# Shaping a minibinder against a Rotaria methyltransferase

A tyrosine stands out on one helix of the target, caffeoyl-CoA O-methyltransferase from Rotaria, and the leucines and phenylalanines of a 78-residue minibinder gather around its ring. Every structure and binding outcome described here comes from computer prediction, not from measurement.

Target sequence: MLGSLDEAQFFQILIRLMNFKRCIEIGTFTGYTSLTIALALPSDGQVITCDIDGQYIRQDLWRKAGVDEKITLRLEPAIQILEKLIEEHGDGSFDFIFIDADKVNYLRCYELSIRLVRSNGLIVIDNTLWHGLVLNQTDKSAVTMAIRQLNDLIRNDQRVDISFLRLGDGTTLCRKK

Starting binder: SPGEFTEEDREILREYRTELRKFERFQRNLREKRERAGEGGPLSKEDFDELIEAEQKKIDSYRRAIEAKEEEQRRREQ

Computed backbone of the complex, before any changes:
């Protein structure tokens, strides 16, 4: 079972058990994970999903599943949207934040997410390092530094309890104290 | 030397291969869900086929990046 459990089903279990209502997903891709999150949310729940590339996103499937009113899409850089969400909703305004894109900015995304997530809320960071980029010295240097900095921060971050789960590629859970 | 294939390069290649396995597992899960489409879920088999195809494009992109890096490795180490 656990070896075949995908992240989307795992999130559905967490959302239902914890009664999460307000979620952020950084990294929409096709929108399937957004859809599965929305299916698990209560009727007044919301997931805000962010990506810089909308070409693969299947919003028609959100409507077909009847969950489009629970999903807000933002086609903006992750940092920009996280900063706007702090301004719009305030600190501690979200239950659950999933970070699965923009590895160069992972450290900053994490810091903004710590502000946005409530006490006893959850930040999930996918250990996915990079998607499809050509390996040149400039790009790989920035990603390597960002990941190193994030790992060092999280390991010693007194604001959270952490757990690493071996779900295929590894998933880091950060519970905000 | 004409540029060395470093340990950092090898680490990135391992990371790409790890990402590829994740995407392939995700696509396999989509195929499993496709077989149960219409048994209480909102998406049809055709909807899952389109999601599987989008995932295949991502998989193909990573395979090409890995091949390009492996060719670079062979060129620099031979």
């Amino acid at each position: 079972m656990l070896g075949s459990l995908d992240e989307a089903q795992f999130f559905q279990i967490l959302i239902r058990l914890m009664n999460f209502k307000r979620c952020i997903e950084i990294g929409t891709f096709t929108g399937y994970t957004s859809l599965t999150i929305a299916l698990a949310l209560p009727s007044d729940g919301q997931v805000i999903t962010c990506d810089i590339d909308g070409q693969y996103i299947r919003q028609d499937l959100w409507r077909k599943a009847g969950v489009d009113e629970k999903i807000t899409l933002r086609l903006e850089p992750a940092i920009q949207i996280l900063e706007k969400l702090i301004e719009e909703h305030g600190d501690g305004s979200f239950d659950f934040i999933f970070i699965d894109a923009d590895k160069v900015n992972y450290l900053r995304c994490y810091e903004l997410s710590i502000r946005l997530v409530r006490s006893n809320g959850l930040i999930v960071i996918d250990n996915t390092l990079w998607h499809g980029l050509v390996l040149n010295q400039t790009d790989k240097s920035a990603v390597t530094m960002a990941i190193r900095q994030l790992n060092d921060l999280i390991r010693n971050d007194q604001r959270v309890d952490i757990s690493f789960l071996r779900l295929g590629d590894g998933t880091t859970l950060c519970r905000k104290k | 030397s004409p540029g060395e294939f470093t340990e950092e390069d090898r680490e990135i290649l391992r990371e790409y291969r790890t990402e590829l396995r994740k995407f392939e597992r995700f696509q396999r899960n989509l195929r499993e869900k496709r077989e149960r489409a219409g048994e209480g879920g909102p998406l049809s088999k055709e909807d899952f086929d389109e999601l599987i195809e989008a995932e295949q494009k991502k998989i193909d992109s990573y395979r090409r990046a890995i091949e390009a890096k492996e060719e670079e490795q062979r060129r620099r180490e031979q």

That tyrosine is the target's Tyr32. The binder meets it and the surrounding surface with two helices and their connecting loop. Each mutant is made from the running best, initially the starting binder, and compared with it.

## Charged side chains on the two helices

K22V replaces a lysine on the binder's helix 1 that forms salt bridges with the target's Asp100 and Asp126. Against the running best, the mutant is predicted to be about equivalent, and it is not kept. Val22 only grazes the target's Asn127, Trp130, His131 and Asp169, while the binder's Glu19 gains contact with Trp130. The salt bridges may be worth little overall, since pairing charges means stripping water from them, or the new packing may offset their loss.

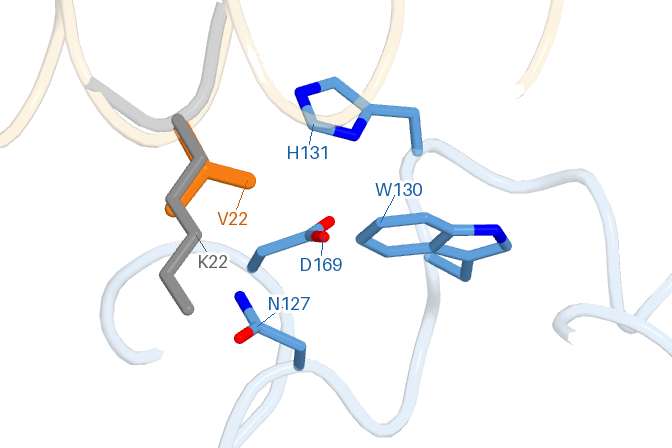
K22V near the target's Asn127, Trp130, His131 and Asp169, with the old binder laid onto the new pose, the old side chain gray, the new one orange and target residues blue. Dashes in these pictures mark polar contacts in a single prediction; a bond that most other predictions lack is treated as absent in the text.

D47E+K58D changes the binder's helix 2, where Asp47 lies against the target's Leu61 and forms a salt bridge with its Lys64, and Lys58 rests on the target's Phe29. For this variant, the predicted strength of binding shrinks sharply, and both edits are dropped. No reliable pose emerges, so there are no new contacts to read. Lengthening the acid could disturb its fit, and aspartate lacks lysine's long hydrocarbon stem for covering a ring, but the two effects cannot be separated.

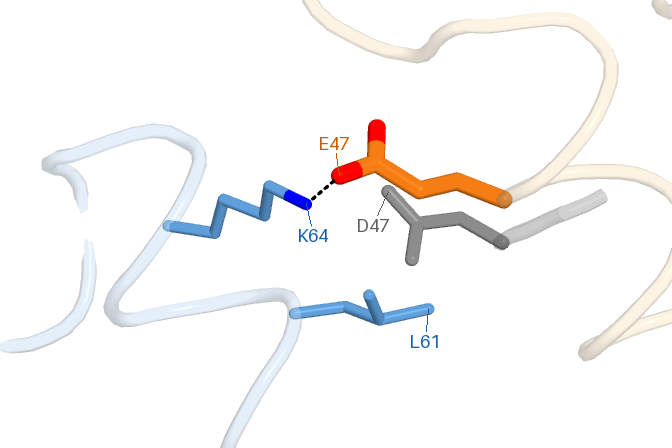
D47E with the target's Leu61 and Lys64.

E46S alters a glutamate on the binder's helix 2 that has no lasting contact with the target. Once it is introduced, the design is expected to bind neither tighter nor more weakly, and the running best stands. Ser46 also stays clear of the target, which probably explains the indifference.

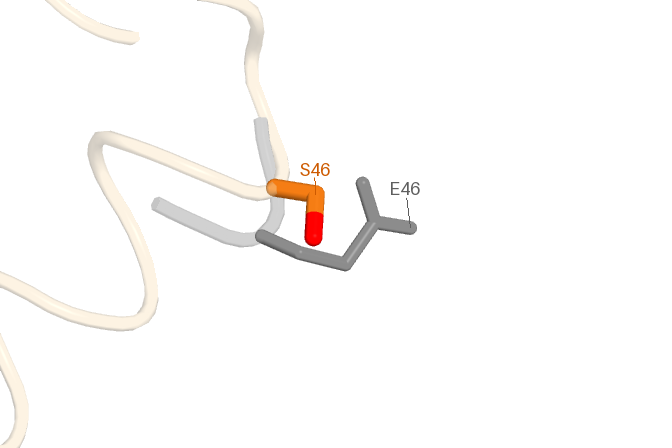
E46S, with no target residue close enough to be drawn.

## Around the target's Tyr32, Tyr56 and Lys64

L30A+K57E trims a helix 1 leucine that leans on the target's Tyr32 and reverses the charge of a helix 2 lysine that brushes the target's Tyr56. By the model's reckoning, this variant is a stronger binder, and it becomes the running best.

Ala30 makes no steady contact, Glu57 still only brushes Tyr56, and the pose shifts. The binder's Asn29 gains a hydrogen bond to the backbone of the target's Leu5, and the binder's Leu51 and Glu55 settle onto the target's Thr30 and Phe29, respectively. Meanwhile the binder's Phe26 leaves Tyr32. The benefit plausibly comes from this reseating, though neither edit can be credited alone.

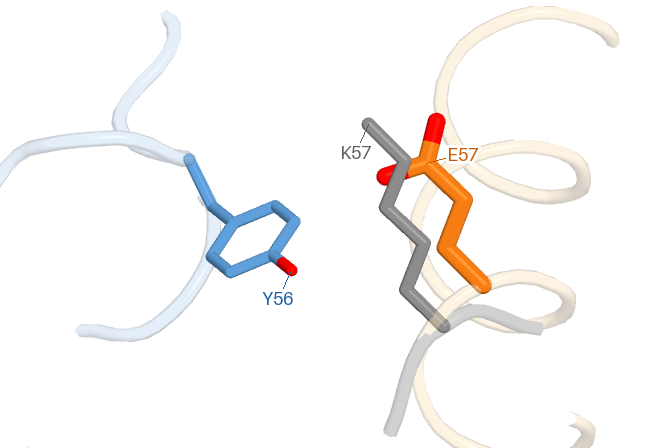
K57E beside the target's Tyr56.

D47S replaces the binder aspartate that touches the target's Leu61 and pairs with its Lys64. Against the running best, the prediction is far weaker binding, so Asp47 stays. Ser47 scarcely reaches either partner. The binder's Leu43 also loses its packing with the target's Tyr32 and Leu61, as does the binder's Glu50 with the target's Arg58. New contacts from the binder's Lys22 to the target's Phe29, Asp126 and Asn127 do not compensate. Asp47 seems to anchor this whole region, which makes D47E a suspect in the earlier pair without proving it responsible.

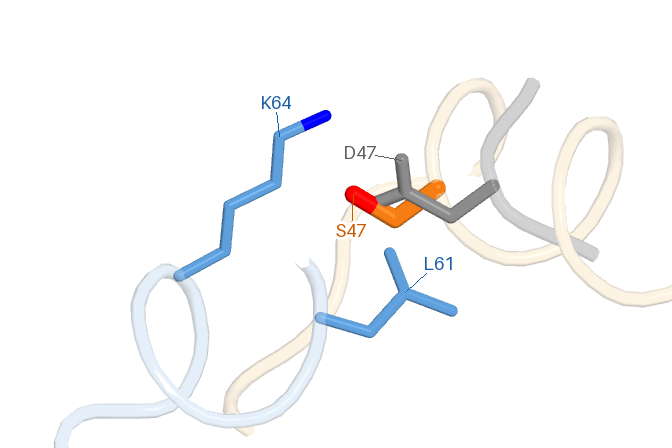
D47S with the target's Leu61 and Lys64.

## Early helix 1 and the middle of helix 2

E11G removes a helix 1 side chain that rests against the target's Ser141. For this variant, the computed strength of binding grows, and the edit joins L30A+K57E in the running best. Gly11 only skims the target's Asp139 and Ser141, but the binder's Arg14, Glu15 and Glu57 now pack against the target's Asp139, Val143 and Tyr56, respectively. The hydrogen bond from the binder's Asn29 is lost. Glycine usually costs helix stability, but removing bulk and negative charge near Asp139 may let this stretch sit closer.

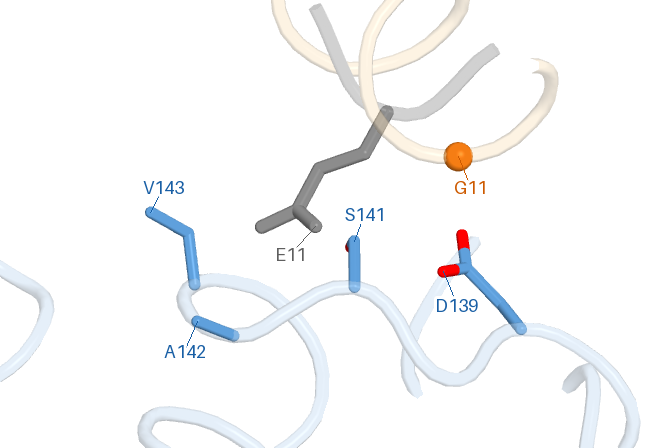
E11G with the target's Asp139, Ser141, Ala142 and Val143.

A54L enlarges a helix 2 alanine that lightly touches the target's Phe29, Thr30 and Tyr56. Once it is introduced, the modelled binding becomes neither tighter nor weaker, and alanine is retained. Leu54 fits against the target's Thr30, Tyr56 and Arg58, while the binder's Glu57 loses its hold on Tyr56. One contact may simply be traded for another.

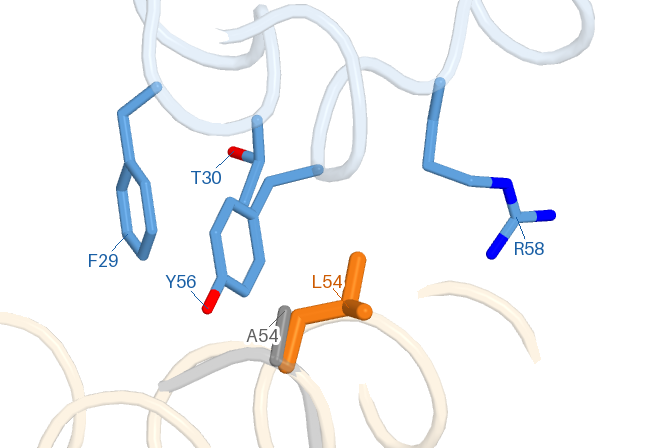
A54L among the target's Phe29, Thr30, Tyr56 and Arg58.

## Facing the target's aromatic rings

E19D+F48E edits both binder helices. Glu19 forms a salt bridge with the target's Lys103 and lies on its Trp130, while Phe48 meets the target's Tyr32. By the model's reckoning, this variant is a much weaker binder than the running best, and it is discarded. The binder cannot be placed with confidence. A shorter acid might miss Lys103, and a charge could be costly in the hydrophobic cluster around Tyr32, so either edit or both may be responsible.

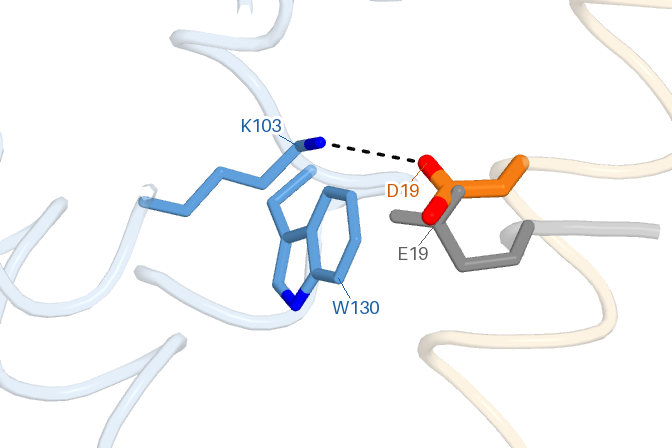
E19D with the target's Lys103 and Trp130.

A54F puts a ring in place of the binder alanine that sits just within reach of the target's Phe29, Thr30 and Tyr56. Against the running best, it is predicted to be weaker and is not kept. Phe54 contacts the target's Thr30, Tyr56 and Arg58, just as leucine does, so the contacts alone do not explain the difference. Perhaps the larger, rigid ring is harder to accommodate.

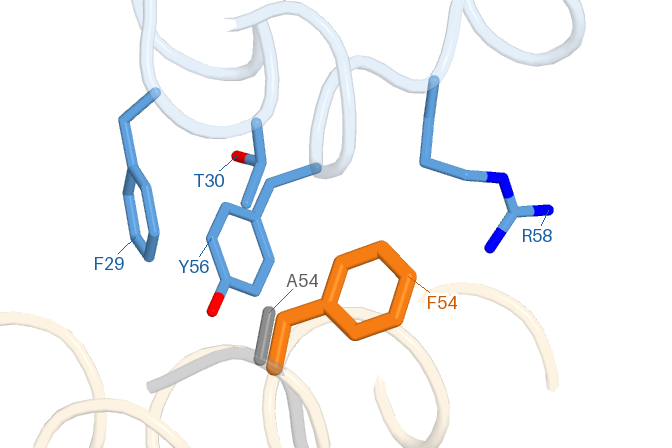
A54F among the target's Phe29, Thr30, Tyr56 and Arg58.

F48Y adds a hydroxyl to the binder ring that lies against the target's Tyr32. For this variant, the predicted strength of binding persists, and the running best is unchanged. Tyr48 keeps that contact, although the binder's Leu43 loses its packing with the target's Leu35. Either aromatic ring appears to serve.

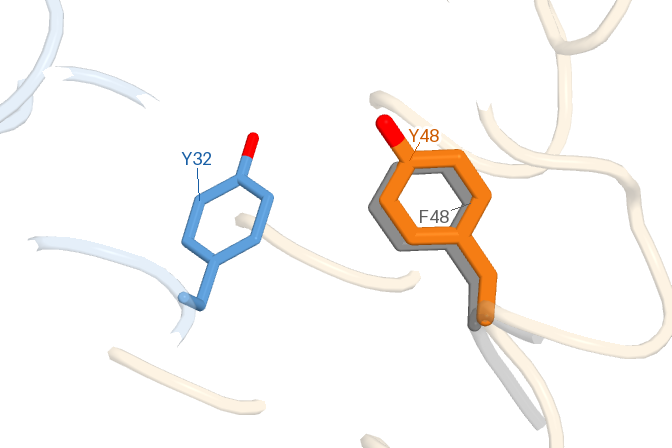
F48Y beside the target's Tyr32.

## Polar contacts with the target's Asp6 and Arg58

I12N+N29T changes the binder's helix 1 at Ile12, which has no steady partner, and at Asn29, which touches the target's Asp6. Once these edits are introduced, the design is expected to bind about as tightly as before, and neither is carried forward. Asn12 remains unengaged, while Thr29 keeps the Asp6 contact and forms a hydrogen bond to the backbone of the target's Leu5. Such a bond may add little when it merely replaces one to water.

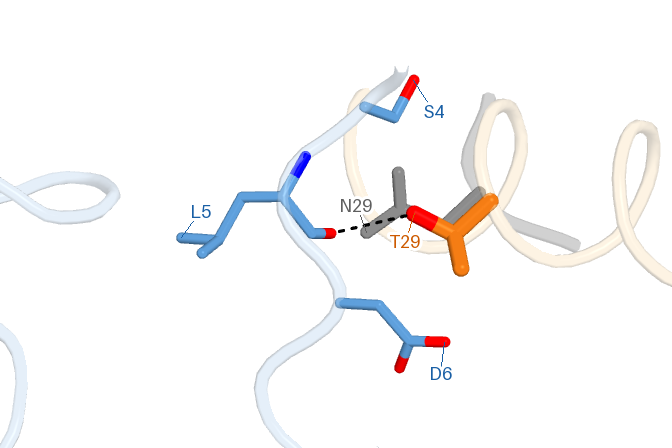
N29T with the target's Ser4, Leu5 and Asp6.

F23Y+E50Q alters a helix 1 ring resting on the target's Phe29 and a helix 2 glutamate that lies along the target's Arg58 in a salt bridge. By the model's reckoning, this variant is about as good a binder as the running best, which stays in place. Tyr23 still meets Phe29, and Gln50 stays against Arg58 with a hydrogen bond. A neutral polar partner apparently suffices for that arginine, at least in this pairing.

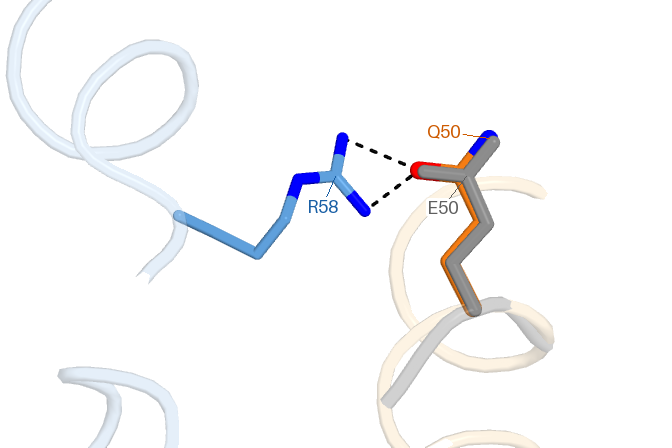
E50Q beside the target's Arg58.

## The binder's loop and the helices on either side

K22F+L43M replaces the helix 1 lysine that pairs with the target's Asp100, close to the like charge of its Lys103. It also replaces the loop leucine nestled among the target's Tyr32, Leu35 and Leu61. Against the running best, the mutant is computed to be far weaker, and it is set aside. No dependable pose is found. Since valine is tolerated at position 22 in the starting binder, lost charge alone is an unlikely cause. Crowding by phenylalanine, a poorer fit of methionine, or both could account for the result.

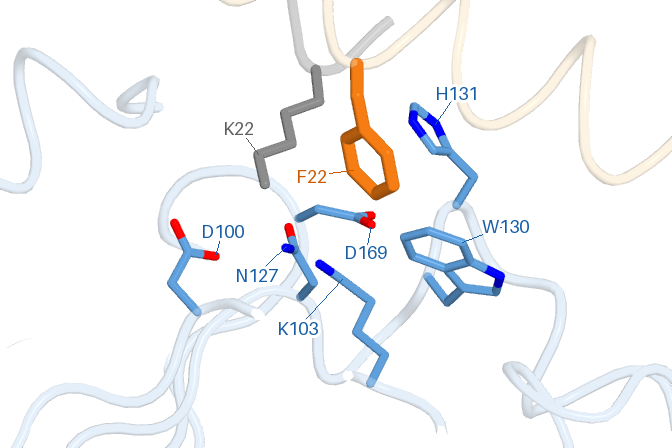
K22F with the target's Asp100, Lys103, Asn127, Trp130, His131 and Asp169.

T18S takes a methyl group from a helix 1 threonine that touches the target's Trp130. For this variant, the modelled strength of binding holds steady, and threonine is retained. Ser18 gives up that packing and forms a hydrogen bond with the target's Asp169, seemingly an even exchange.

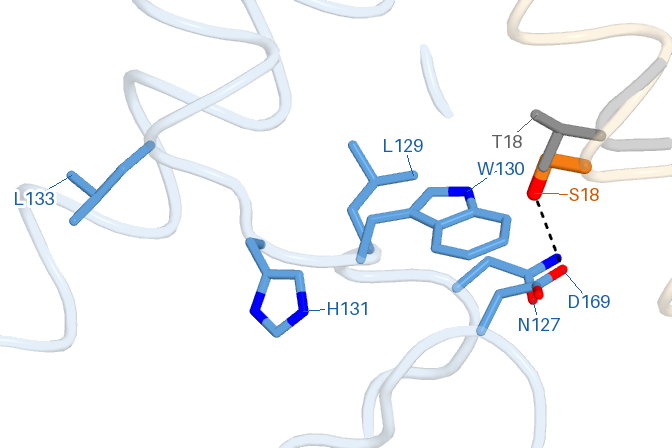
T18S with nearby target residues, including Trp130, His131 and Asp169.

F23Y+A54L combines edits at the binder's Phe23, which rests on the target's Phe29, and at its Ala54, which grazes the target's Phe29, Thr30 and Tyr56. Once both are introduced, predicted binding is neither tighter nor weaker, and the pair is not adopted. Tyr23 keeps its partner, and Leu54 again meets the target's Thr30, Tyr56 and Arg58. The binder's Glu15 and Glu57 lose their packing with the target's Trp130 and Tyr56, respectively, which may cancel any gain.

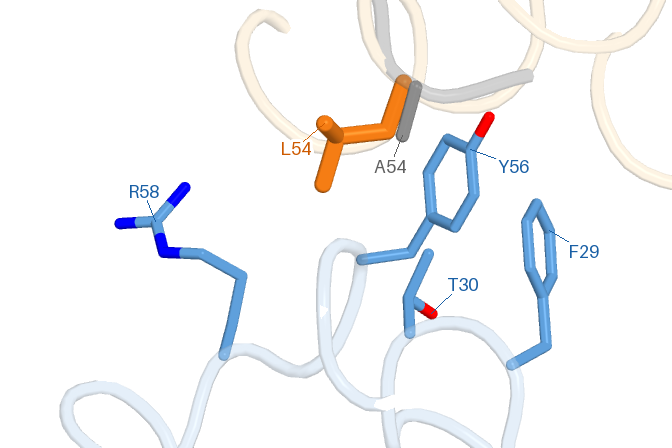
A54L, here paired with F23Y, among the target's Phe29, Thr30, Tyr56 and Arg58.

## The whole interface

The best design overall carries E11G+L30A+K57E. It is predicted to bind far more strongly than the starting binder, and its interface is modelled with confidence.

Final binder: SPGEFTEEDRGILREYRTELRKFERFQRNAREKRERAGEGGPLSKEDFDELIEAEQEKIDSYRRAIEAKEEEQRRREQ

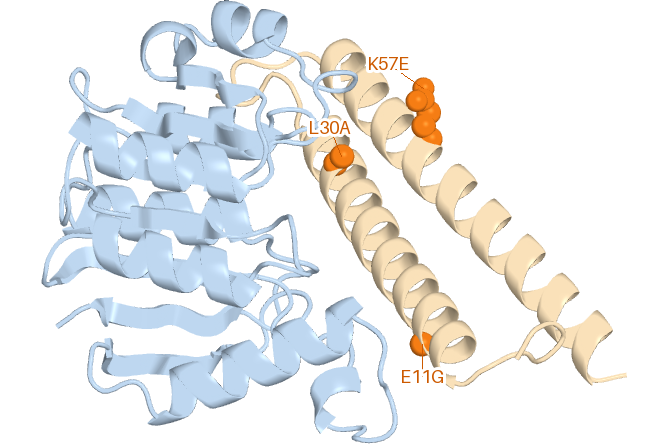
The final complex, with the target pale blue, the binder pale orange and the side chains that differ from the start as orange spheres.

The predictions favor aspartate at binder position 47, facing the target's Leu61 and Lys64, and this is the clearest requirement shown by a single edit. Around the target's Tyr32, the favored design places Leu43, Leu51 and an aromatic ring at 48, where phenylalanine and tyrosine both serve. The binder's Phe23, Phe26 and Lys58 cover the target's Phe29, while the binder's Glu15, Thr18 and Glu19 line the target's Trp130, though most of these are not tested individually.

The predictions also favor glycine over glutamate at binder position 11, and alanine at 30 together with glutamate at 57. They tolerate valine at 22 and leucine at 54, but argue against serine at 47 and phenylalanine at 54. They also disfavor the pairs D47E+K58D, E19D+F48E and K22F+L43M, with the blame within each unresolved. On this surface, predicted gains seem to come from letting the helices settle around their existing anchors more than from adding bulk.